The surface of ChsH2 rubredoxin-like zinc ribbon domain-containing protein from Metallosphaera posed a mixed chemical problem: a greasy patch on its strands lies close to a charged turn and to a run of serines that offers little beyond small hydroxyls and exposed backbone. A binder therefore had to bury hydrophobic side chains in one place and satisfy polar groups in another. The binder was an antibody Fv with a heavy chain (VH) and a light chain (VL). All structures and outcomes described here were computed, not measured: each verdict on binding is a forecast made from a modelled complex, and whether any design really binds is unknown.

Target sequence: MESFREGKVPYLHCLNCKRNFFYPRDRCPNCHSSSLEVRVSSGKGKVFSVTEFQGKVYAIIEMEEGFRLYANVLDKVEIGEEVIAVKGDGRPNFKRVSKP

Starting Fv: VH: EVQLQQSGPELVQPGASVKISCKTSGYSFTLYKMHWVKQSHGKSLEWIGGIIVVFDFTSYKQSFKDKATLTVDKSSSTAYMELNSLTSEDSAVYYCATGRRAYWGQGTLVTVSA VL: DILLTQSPAILSVSPGERVSFSCRASQSVESNLHWFQQRINGSPRLLIEYASKSLSGIPSRFSGSGSGTDFTLTINSVESEDIADYYCQQSMSSAYTFGSGTKLEIK

Co-folded model of the target and the binder:
């Protein structure tokens, strides 16, 4: 997806119940309204769960906007750590927010 | 300024196909759903379908699933609708619309003649 | 599909009068109901979204109300430029539908 190459995380906002979700649908998964609009996330999130497989880090990220997505993480992270979306390979990629 | 510029009128024979273009400018093309709407002469508006551009996700009214095909070219910010197997019942003005229905093209007249 | 029934088919009023357009849905659309104006030879123009929210640039004489199945578009004081067809449209279901329209005529 071209948005992910640019480090952008598009999502769907339900204009009926105000909930946000990531995976594309023609109806809100909560209220079933089709009144949806695309928005672009701030890119900020927190690690909700993390898995390492063959030396790569994968995580469920809970975004500031209140939706979750599966993503690659370029750093080793723990649950609850802050992460930010970065440019990548057409998939969602995140890195740990830099600390001194 | 937002603009949706549709391709010109089409006069076609029954059984043919037509592809209508909707070239857009002045807004973020990928952030909105593009809708297509039919209006037969002197009649109400009928929603055909739409595409959530950033996700390339299409949905159609059931009666148009075998009639219309919606596509986009993100590099040119252009949406397309192809209508196949045309009959006289397909003669209408066709609109593209986006921006939560706030922006409409000028319409494309399709006339199917014997 | 959700059927939208507009009544009456034709409204004929004098300039300055208050006029109301009715739209009824065959099932609840909550507030997912929108109103359009279409002048002769023109494209549809969105007036009101989500039952009652006016778009920027729409004259304040236009207002919308209702929820669920019964909706009203109101023009407080009709002007000659308001001669047009008016349509409601729902976005509750994935198959959007329009009403049959109400034609506004000015005496």
């Amino acid at each position: 997806m071209e948005s992910f190459r640019e480090g952008k995380v598009p999502y769907l906002h339900c204009l009926n119940c105000k909930r946000n979700f990531f995976y594309p649908r023609d109806r809100c998964p909560n209220c079933h309204s089709s009144s949806l609009e695309v928005r672009v996330s701030s890119g900020k999130g927190k690690v909700f769960s993390v898995t390492e497989f063959q030396g790569k880090v994968y995580a469920i990220i809970e975004m500031e906007e209140g939706f979750r997505l599966y993503a690659n993480v370029l750093d080793k992270v723990e649950i609850g750590e802050e992460v930010i979306a970065v440019k990548g390979d057409g998939r969602p990629n995140f890195k740990r927010v830099s600390k001194p | 300024e937002v603009q949706l510029q549709q391709s010109g009128p089409e006069l076609v024979q029954p059984g043919a196909s037509v592809k209508i273009s909707c070239k857009t400018s002045g807004y973020s093309f990928t952030l909105y759903k593009m809708h297509w709407v039919k209006q037969s002469h002197g009649k109400s508006l009928e929603w055909i379908g739409g595409i959530i551009v950033v996700f390339d996700f299409t949905s159609y009214k059931q009666s148009f699933k075998d009639k219309a095909t919606l596509t986009v070219d993100k590099s040119s910010s252009t949406a397309y609708m192809e209508l196949n197997s045309l009959t006289s019942e397909d003669s209408a003005v066709y609109y593209c619309a986006t921006g939560r229905r706030a922006y409409w093209g000028q319409g494309t007249l399709v006339t199917v003649s014997a | 599909d959700i059927l939208l029934t507009q009544s009456p088919a034709i409204l004929s009023v004098s300039p300055g009068e208050r006029v109301s357009f009715s739209c009824r849905a065959s099932q609840s659309v909550e507030s997912n109901l929108h109103w359009f104006q279409q002048r002769i030879n023109g494209s549809p123009r969105l007036l009101i979204e989500y039952a009652s929210k006016s778009l920027s640039g729409i004259p304040s004489r236009f207002s919308g109300s209702g929820s669920g199945t019964d909706f009203t578009l109101t023009i407080n004081s009709v002007e000659s430029e308001d001669i047009a067809d008016y349509y409601c449209q729902q976005s509750m279901s994935s198959a959007y539908t329009f009403g049959s329209g109400t034609k506004l005529e000015i005496k």

Residues are numbered sequentially along each chain. In the starting model, VH covered the greasy patch. Val54 and Phe55 in CDR-H2 met target Pro10, with Val54 also reaching Val38 and Phe55 reaching Met1, Leu12 and Pro24. Phe57 lay against the charged turn at Pro24, Arg25 and Asp26, and Arg100 in CDR-H3 formed a salt bridge with target Glu37. VL handled the serines: the CDR-L3 backbone paired with that of target Ser34 and Ser35, while Asn32 in CDR-L1 hydrogen-bonded to target Asn16 and Ser35. This design was the first reference, and each variant was compared with the reference standing at the time.

The first variant carried one swap, VL Ser91→Gly, in the middle of CDR-L3. Ser91 had paired through its backbone with target Ser34 and Ser35, and its side chain had hydrogen-bonded to Ser35. The swap was predicted to be strongly deleterious, and the reference stood. The model no longer placed residue 91 reliably against the target. Glycine has no hydroxyl and makes the chain more flexible, either of which could have weakened this contact.

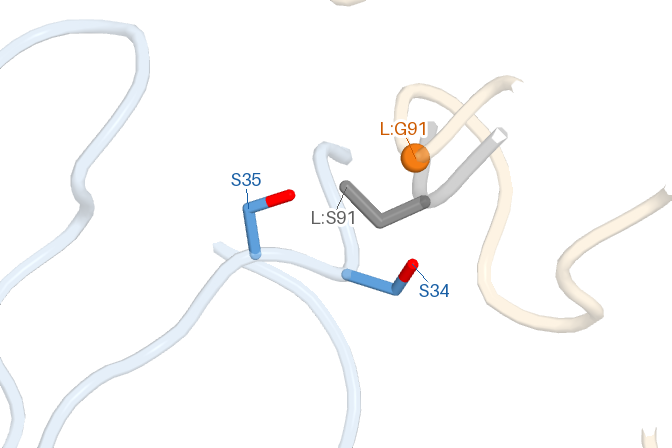
VL Ser91→Gly, with the old side chain in gray, the new residue in orange and target Ser34 and Ser35 in blue. Here and below, any dashes link polar atoms that lie close in one sampled model; the discussion ignores those that don't recur across predictions.

The next variant paired VL Ser91→Thr with VL Ser94→Ile. Ser91 made the contacts just described, and Ser94, further along CDR-L3, rested on target Asp26 and Arg27. By the model, this variant was more likely to bind, and it became the reference. Thr91 kept the backbone pairing and the side-chain hydrogen bond to Ser35. Ile94 lay against Asp26 and Ser34 and added a backbone hydrogen bond to Ser34, while neighbouring Ser93 turned its side chain to Arg27. Both new residues add hydrophobic bulk, and threonine also keeps the hydroxyl, which probably helped, but the two contributions cannot be separated.

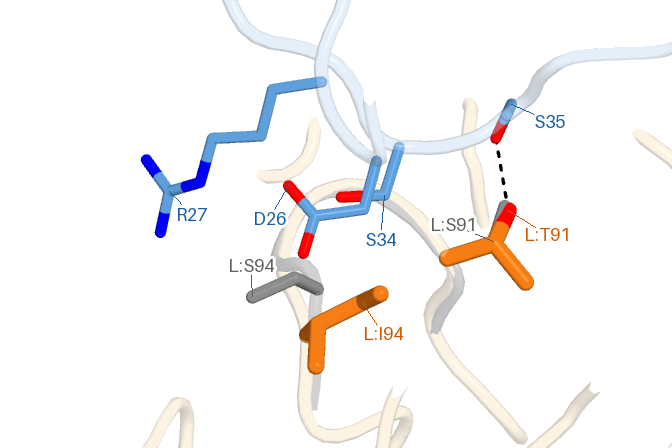
VL Ser91→Thr and Ser94→Ile, shown with target Asp26, Arg27, Ser34 and Ser35.

VL Tyr96→Phe was then tried alone. Tyr96, at the end of CDR-L3, packed against target Ser34 and used its side chain to hydrogen-bond to that residue's backbone. The predicted effect was positive, and the variant became the reference. Phe96 still packed on Ser34 without the hydrogen bond, and Ile94 lost its backbone bond to the same serine. Fewer hydrogen bonds with a better forecast suggests that the tyrosine hydroxyl cost more to bury than it returned.

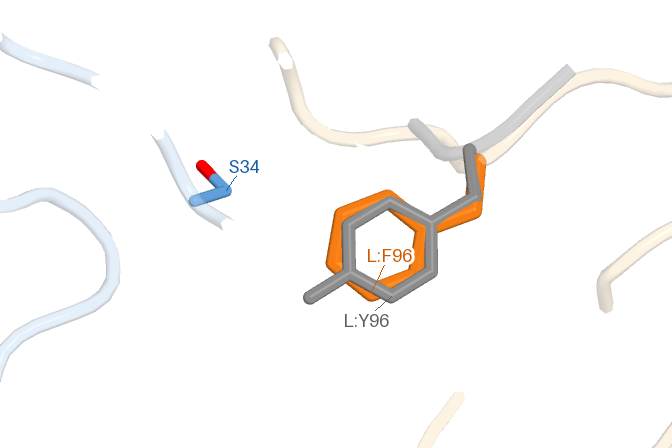
VL Tyr96→Phe, shown with target Ser34.

VH Val54→Thr and VL Ser93→Thr came together. Val54 packed on target Pro10 and Val38, and Ser93 hydrogen-bonded to Arg27. The variant was much less likely to bind, by the model, so the reference was kept. Thr54 held on to Pro10 but lost Val38; Thr93 exchanged the Arg27 bond for a backbone bond to Ser34. Elsewhere, VL Asn32 and Met92 both let go of Ser33. A polar hydroxyl suits the greasy patch poorly, which may explain part of the drop, though the swap at 93 could share the blame.

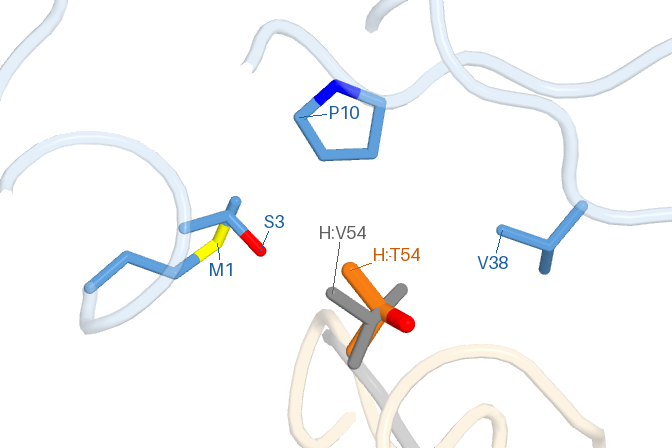
VH Val54→Thr, shown with target Met1, Ser3, Pro10 and Val38.

Another pair, VL Thr91→Val and VL Phe96→Tyr, altered both ends of the serine contact. Thr91 paired with the backbone of target Ser34 and Ser35 and hydrogen-bonded to Ser35 through its side chain; Phe96 packed on Ser34. The pair was predicted to be strongly deleterious, leaving the reference in place. Val91 kept only a backbone hydrogen bond to Ser35. Tyr96 regained its bond to the backbone of Ser34, yet that did not rescue the design. Valine is close to threonine in size but has no hydroxyl, so the lost polar contact is a likely factor, with the tyrosine a possible second.

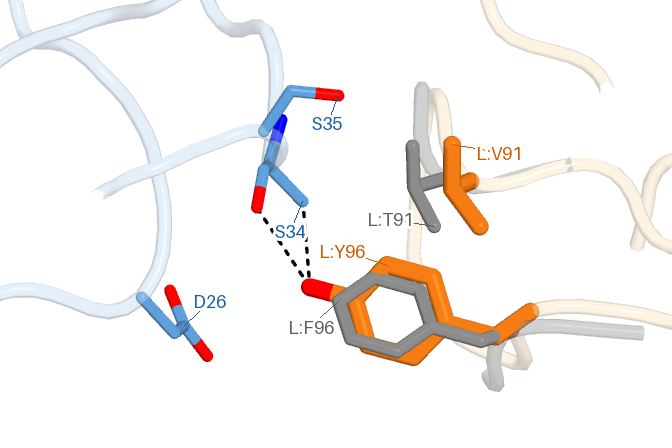
VL Thr91→Val and Phe96→Tyr, shown with target Asp26, Ser34 and Ser35.

Three swaps were combined next: VH Ile52→Leu, VH Ser59→Thr and VL Asn32→Asp. Ile52 packed on target Leu12, Ser59 hydrogen-bonded to Asp26, and Asn32 hydrogen-bonded to Asn16, Ser33 and Ser35. The forecast fell steeply, and the reference was unchanged. None of the new residues was placed with confidence, so contacts cannot say which swap did the damage. Aspartate does bring a negative charge to a spot where neutral asparagine had been making hydrogen bonds, and that may have contributed.

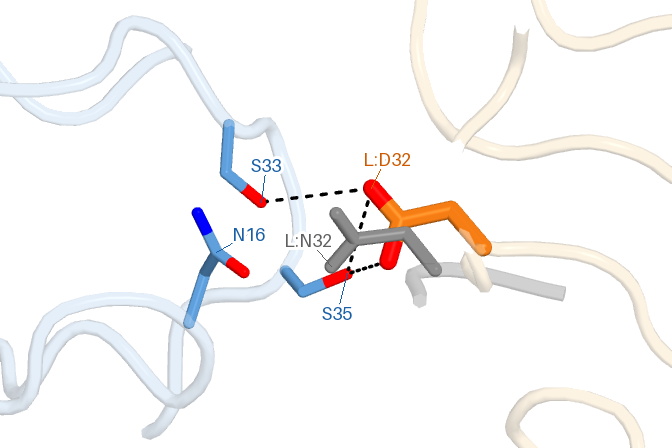
VL Asn32→Asp, shown with target Asn16, Ser33 and Ser35.

VL Ser93→Ala and VL Ile94→Leu changed neighbours in CDR-L3. Ser93 hydrogen-bonded to target Arg27, and Ile94 packed on Asp26. The predicted effect was negative, and the reference held. Ala93 made only a marginal approach to Ser34, whereas Leu94 packed on both Asp26 and Ser34. Alanine cannot replace the lost hydrogen bond, which may be part of the cost, but the leucine was not tested separately.

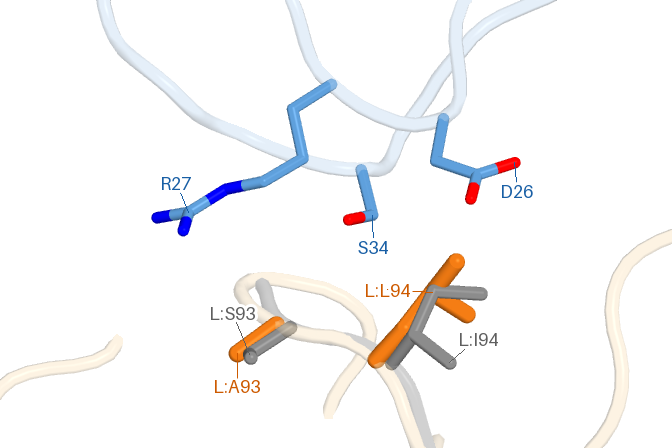
VL Ser93→Ala and Ile94→Leu, shown with target Asp26, Arg27 and Ser34.

The following variant joined VH Ser59→Ala, VL Tyr50→Arg and VL Ile94→Thr. Ser59 hydrogen-bonded to target Asp26, Tyr50 in CDR-L2 packed on Leu15 and Ser35, and Ile94 packed on Asp26. It was predicted to be deleterious, and the reference remained. Ala59 touched Asp26 without a hydrogen bond, Arg50 sat near the like-charged Lys18, and Thr94 spread across Asp26 and Arg27. Lost polar contact and charge repulsion are both plausible causes, but nothing here isolates either.

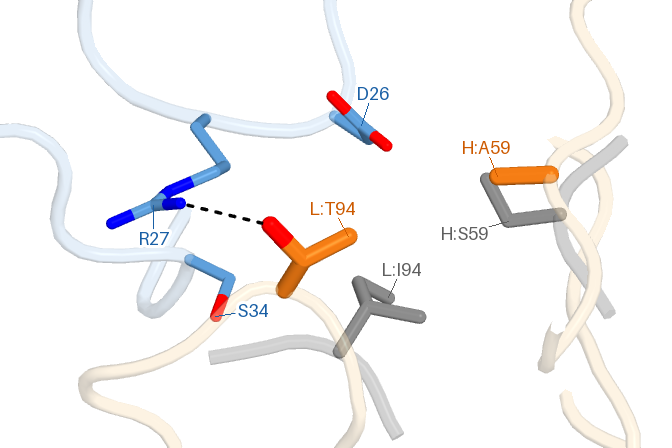
VH Ser59→Ala and VL Ile94→Thr, shown with target Asp26, Arg27 and Ser34.

VH Phe57→Tyr, VH Thr58→Ile and VL Ser31→Gly were introduced together. Phe57 packed on target Pro24, Arg25 and Asp26; Thr58 and Ser31 had no steady contact with the target. The variant was predicted to be beneficial and took over as the reference. Tyr57 kept the packing and its side chain added hydrogen bonds to Asp26, including its backbone. Those bonds are a reasonable explanation, though an unproven one, since the other swaps may have acted indirectly. VL Ser93 lost its bond to Arg27, so that bond was not essential to a better forecast.

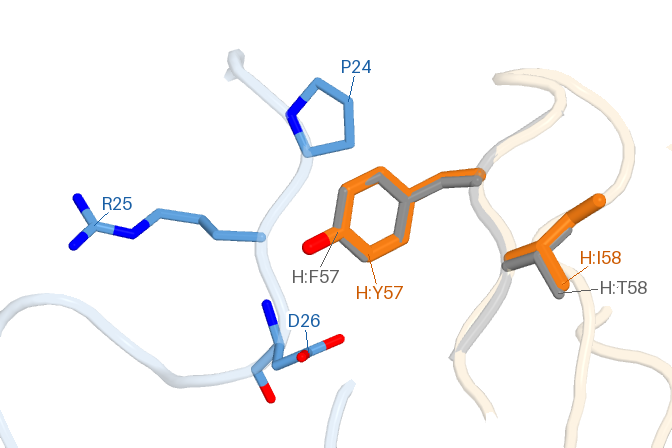
VH Phe57→Tyr and Thr58→Ile, shown with target Pro24, Arg25 and Asp26.

VH Phe55→Leu was coupled with VL Phe96→Ser. Phe55 covered target Met1, Pro10, Leu12 and Pro24, and Phe96 packed on Ser34. By the model the result was far less likely to bind, and the reference stayed. Leu55 retained its neighbours and even reached Val38, but Ser96 had no steady contact, and VH Leu31 came away from Val40. The contacts point towards the loss of a large aromatic at 96, without clearing the leucine.

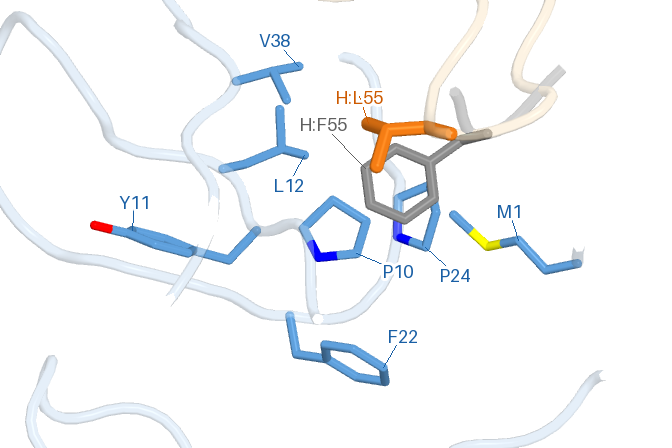
VH Phe55→Leu, shown with target Met1, Pro10, Tyr11, Leu12, Phe22, Pro24 and Val38.

Two arginines came next, VH Leu31→Arg and VL Tyr50→Arg. Leu31 in CDR-H1 packed on target Val40, and Tyr50 on Leu15 and Ser35. The change was predicted to be neutral, so the reference was retained. Arg31 hydrogen-bonded to the backbone of Val38, and Arg50 to that of Leu15, though again close to Lys18. The new hydrogen bonds may have offset the lost packing and the like charge.

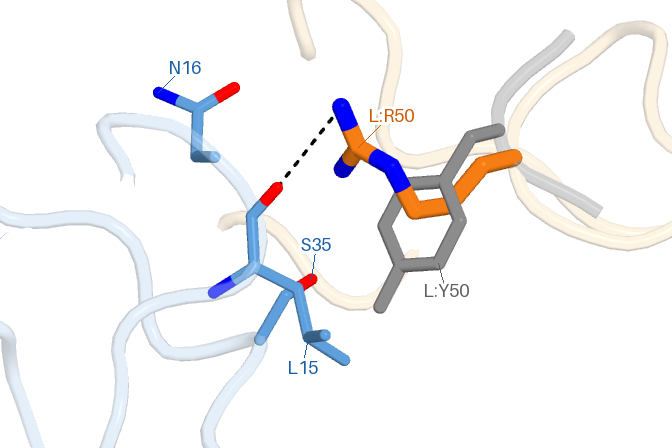
VL Tyr50→Arg, shown with target Leu15, Asn16 and Ser35.

VH Ser28→Asp and VH Tyr57→Phe formed the next variant. Ser28 had no steady contact; Tyr57 packed on target Pro24, Arg25 and Asp26 and hydrogen-bonded to Asp26. The model saw essentially no difference, and the reference was kept. Phe57 preserved the packing but not the hydrogen bonds. The aromatic ring may therefore matter more than the hydroxyl, unless Asp28 compensated in a way the contacts do not show.

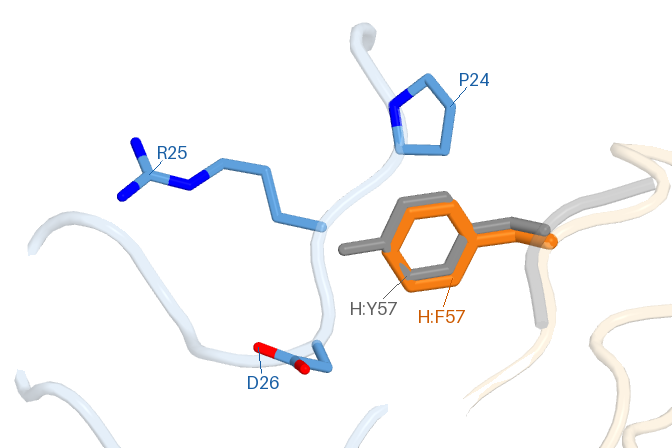
VH Tyr57→Phe, shown with target Pro24, Arg25 and Asp26.

VL Lys53→Thr was tested by itself. Lys53, in CDR-L2, lay near target Lys18, a pairing of like charges. The swap was predicted to be neutral and was not carried forward. Thr53 made no steady contact. Removing the repulsion brought no visible gain, so it probably weighed little.

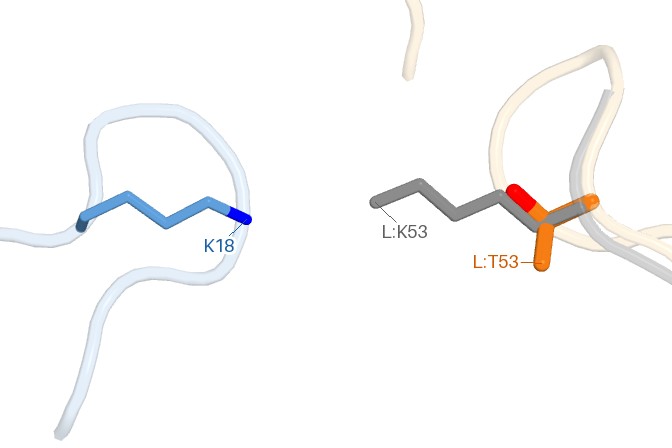
VL Lys53→Thr, shown with target Lys18.

VH Lys33→Arg and VL Tyr50→Phe were then combined. Lys33 had no steady contact, while Tyr50 packed on target Leu15 and Ser35. This variant was more likely to bind, by the model, and replaced the reference. Arg33 came only marginally near Ser34 and Leu36, Phe50 kept the tyrosine's packing, and VH Ile52 lost Leu12. The contacts barely account for the gain; dropping a hydroxyl that had no recorded hydrogen bond may have helped.

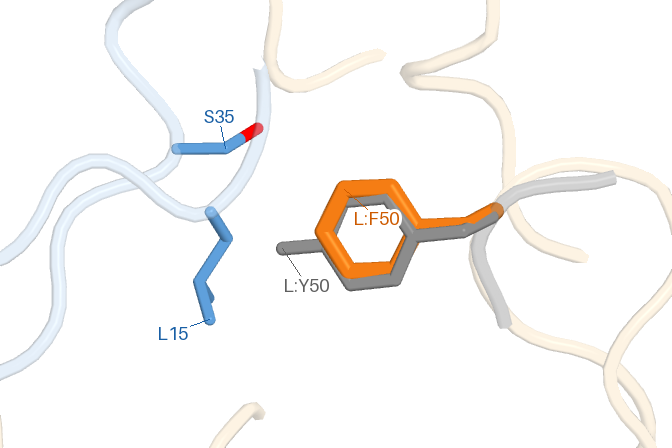
VL Tyr50→Phe, shown with target Leu15 and Ser35.

VH Tyr57→Trp, VL Ser93→Pro and VL Phe96→Ile made up another variant. Tyr57 packed on and hydrogen-bonded to the charged turn, Ser93 only grazed target Ser34, and Phe96 packed on that serine. The combination was predicted to be strongly deleterious, and the reference survived. No new residue was placed reliably, so the fault cannot be assigned. Tryptophan's bulk, proline's rigidity and the loss of the aromatic ring at 96 are all candidates.

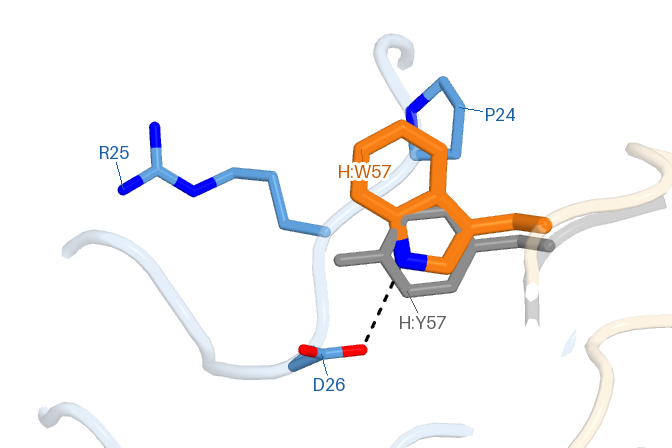
VH Tyr57→Trp, shown with target Pro24, Arg25 and Asp26.

The best design overall was thus the variant that added VH Lys33→Arg and VL Tyr50→Phe to the earlier gains. It was predicted to be far more likely to bind than the starting Fv.

Final Fv: VH: EVQLQQSGPELVQPGASVKISCKTSGYSFTLYRMHWVKQSHGKSLEWIGGIIVVFDYISYKQSFKDKATLTVDKSSSTAYMELNSLTSEDSAVYYCATGRRAYWGQGTLVTVSA VL: DILLTQSPAILSVSPGERVSFSCRASQSVEGNLHWFQQRINGSPRLLIEFASKSLSGIPSRFSGSGSGTDFTLTINSVESEDIADYYCQQTMSIAFTFGSGTKLEIK

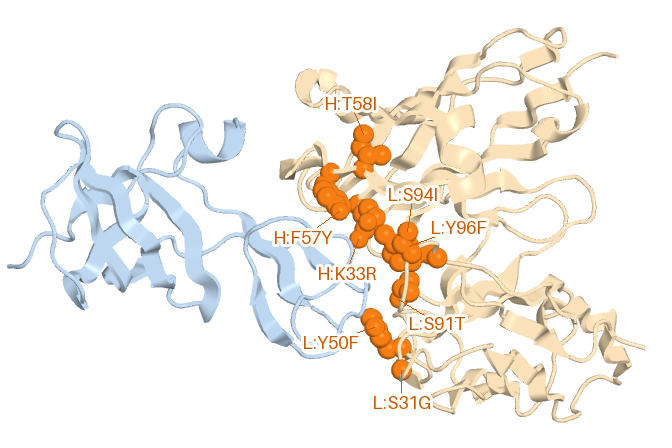
The whole final complex, with the target in pale blue, the binder in pale orange and the side chains that differ from the start as orange spheres.

Taken together, the predictions favored a binder that divides its chemistry as this target does. Against the greasy patch, VH 54 and 55 carried the contact with hydrophobic side chains; threonine at 54 and leucine at 55 appeared only in losing pairs. At the charged turn, VH 57 favored a tyrosine or phenylalanine ring, while tryptophan failed in company. VH Ser59 hydrogen-bonded to Asp26, and neither replacement appeared in a winning variant.

Along the serines, VL 91 called for a small side chain with a hydroxyl: glycine failed alone, and valine failed with a partner. VL 96 favored phenylalanine, which beat tyrosine in a direct test, and serine and isoleucine there fell in combinations. Isoleucine at VL 94 and phenylalanine at VL 50 arrived in winning pairs, so their own shares remain uncertain. VL Asn32 is best kept neutral, on the evidence of a single losing trio. VL 53 seemed free to vary, and VH Arg100, facing Glu37, was never tested but is a sensible contact to preserve. Above all, the predictions warned against removing the hydroxyl at VL 91 or the aromatic ring at VL 96, and against assuming that an extra hydrogen bond always pays.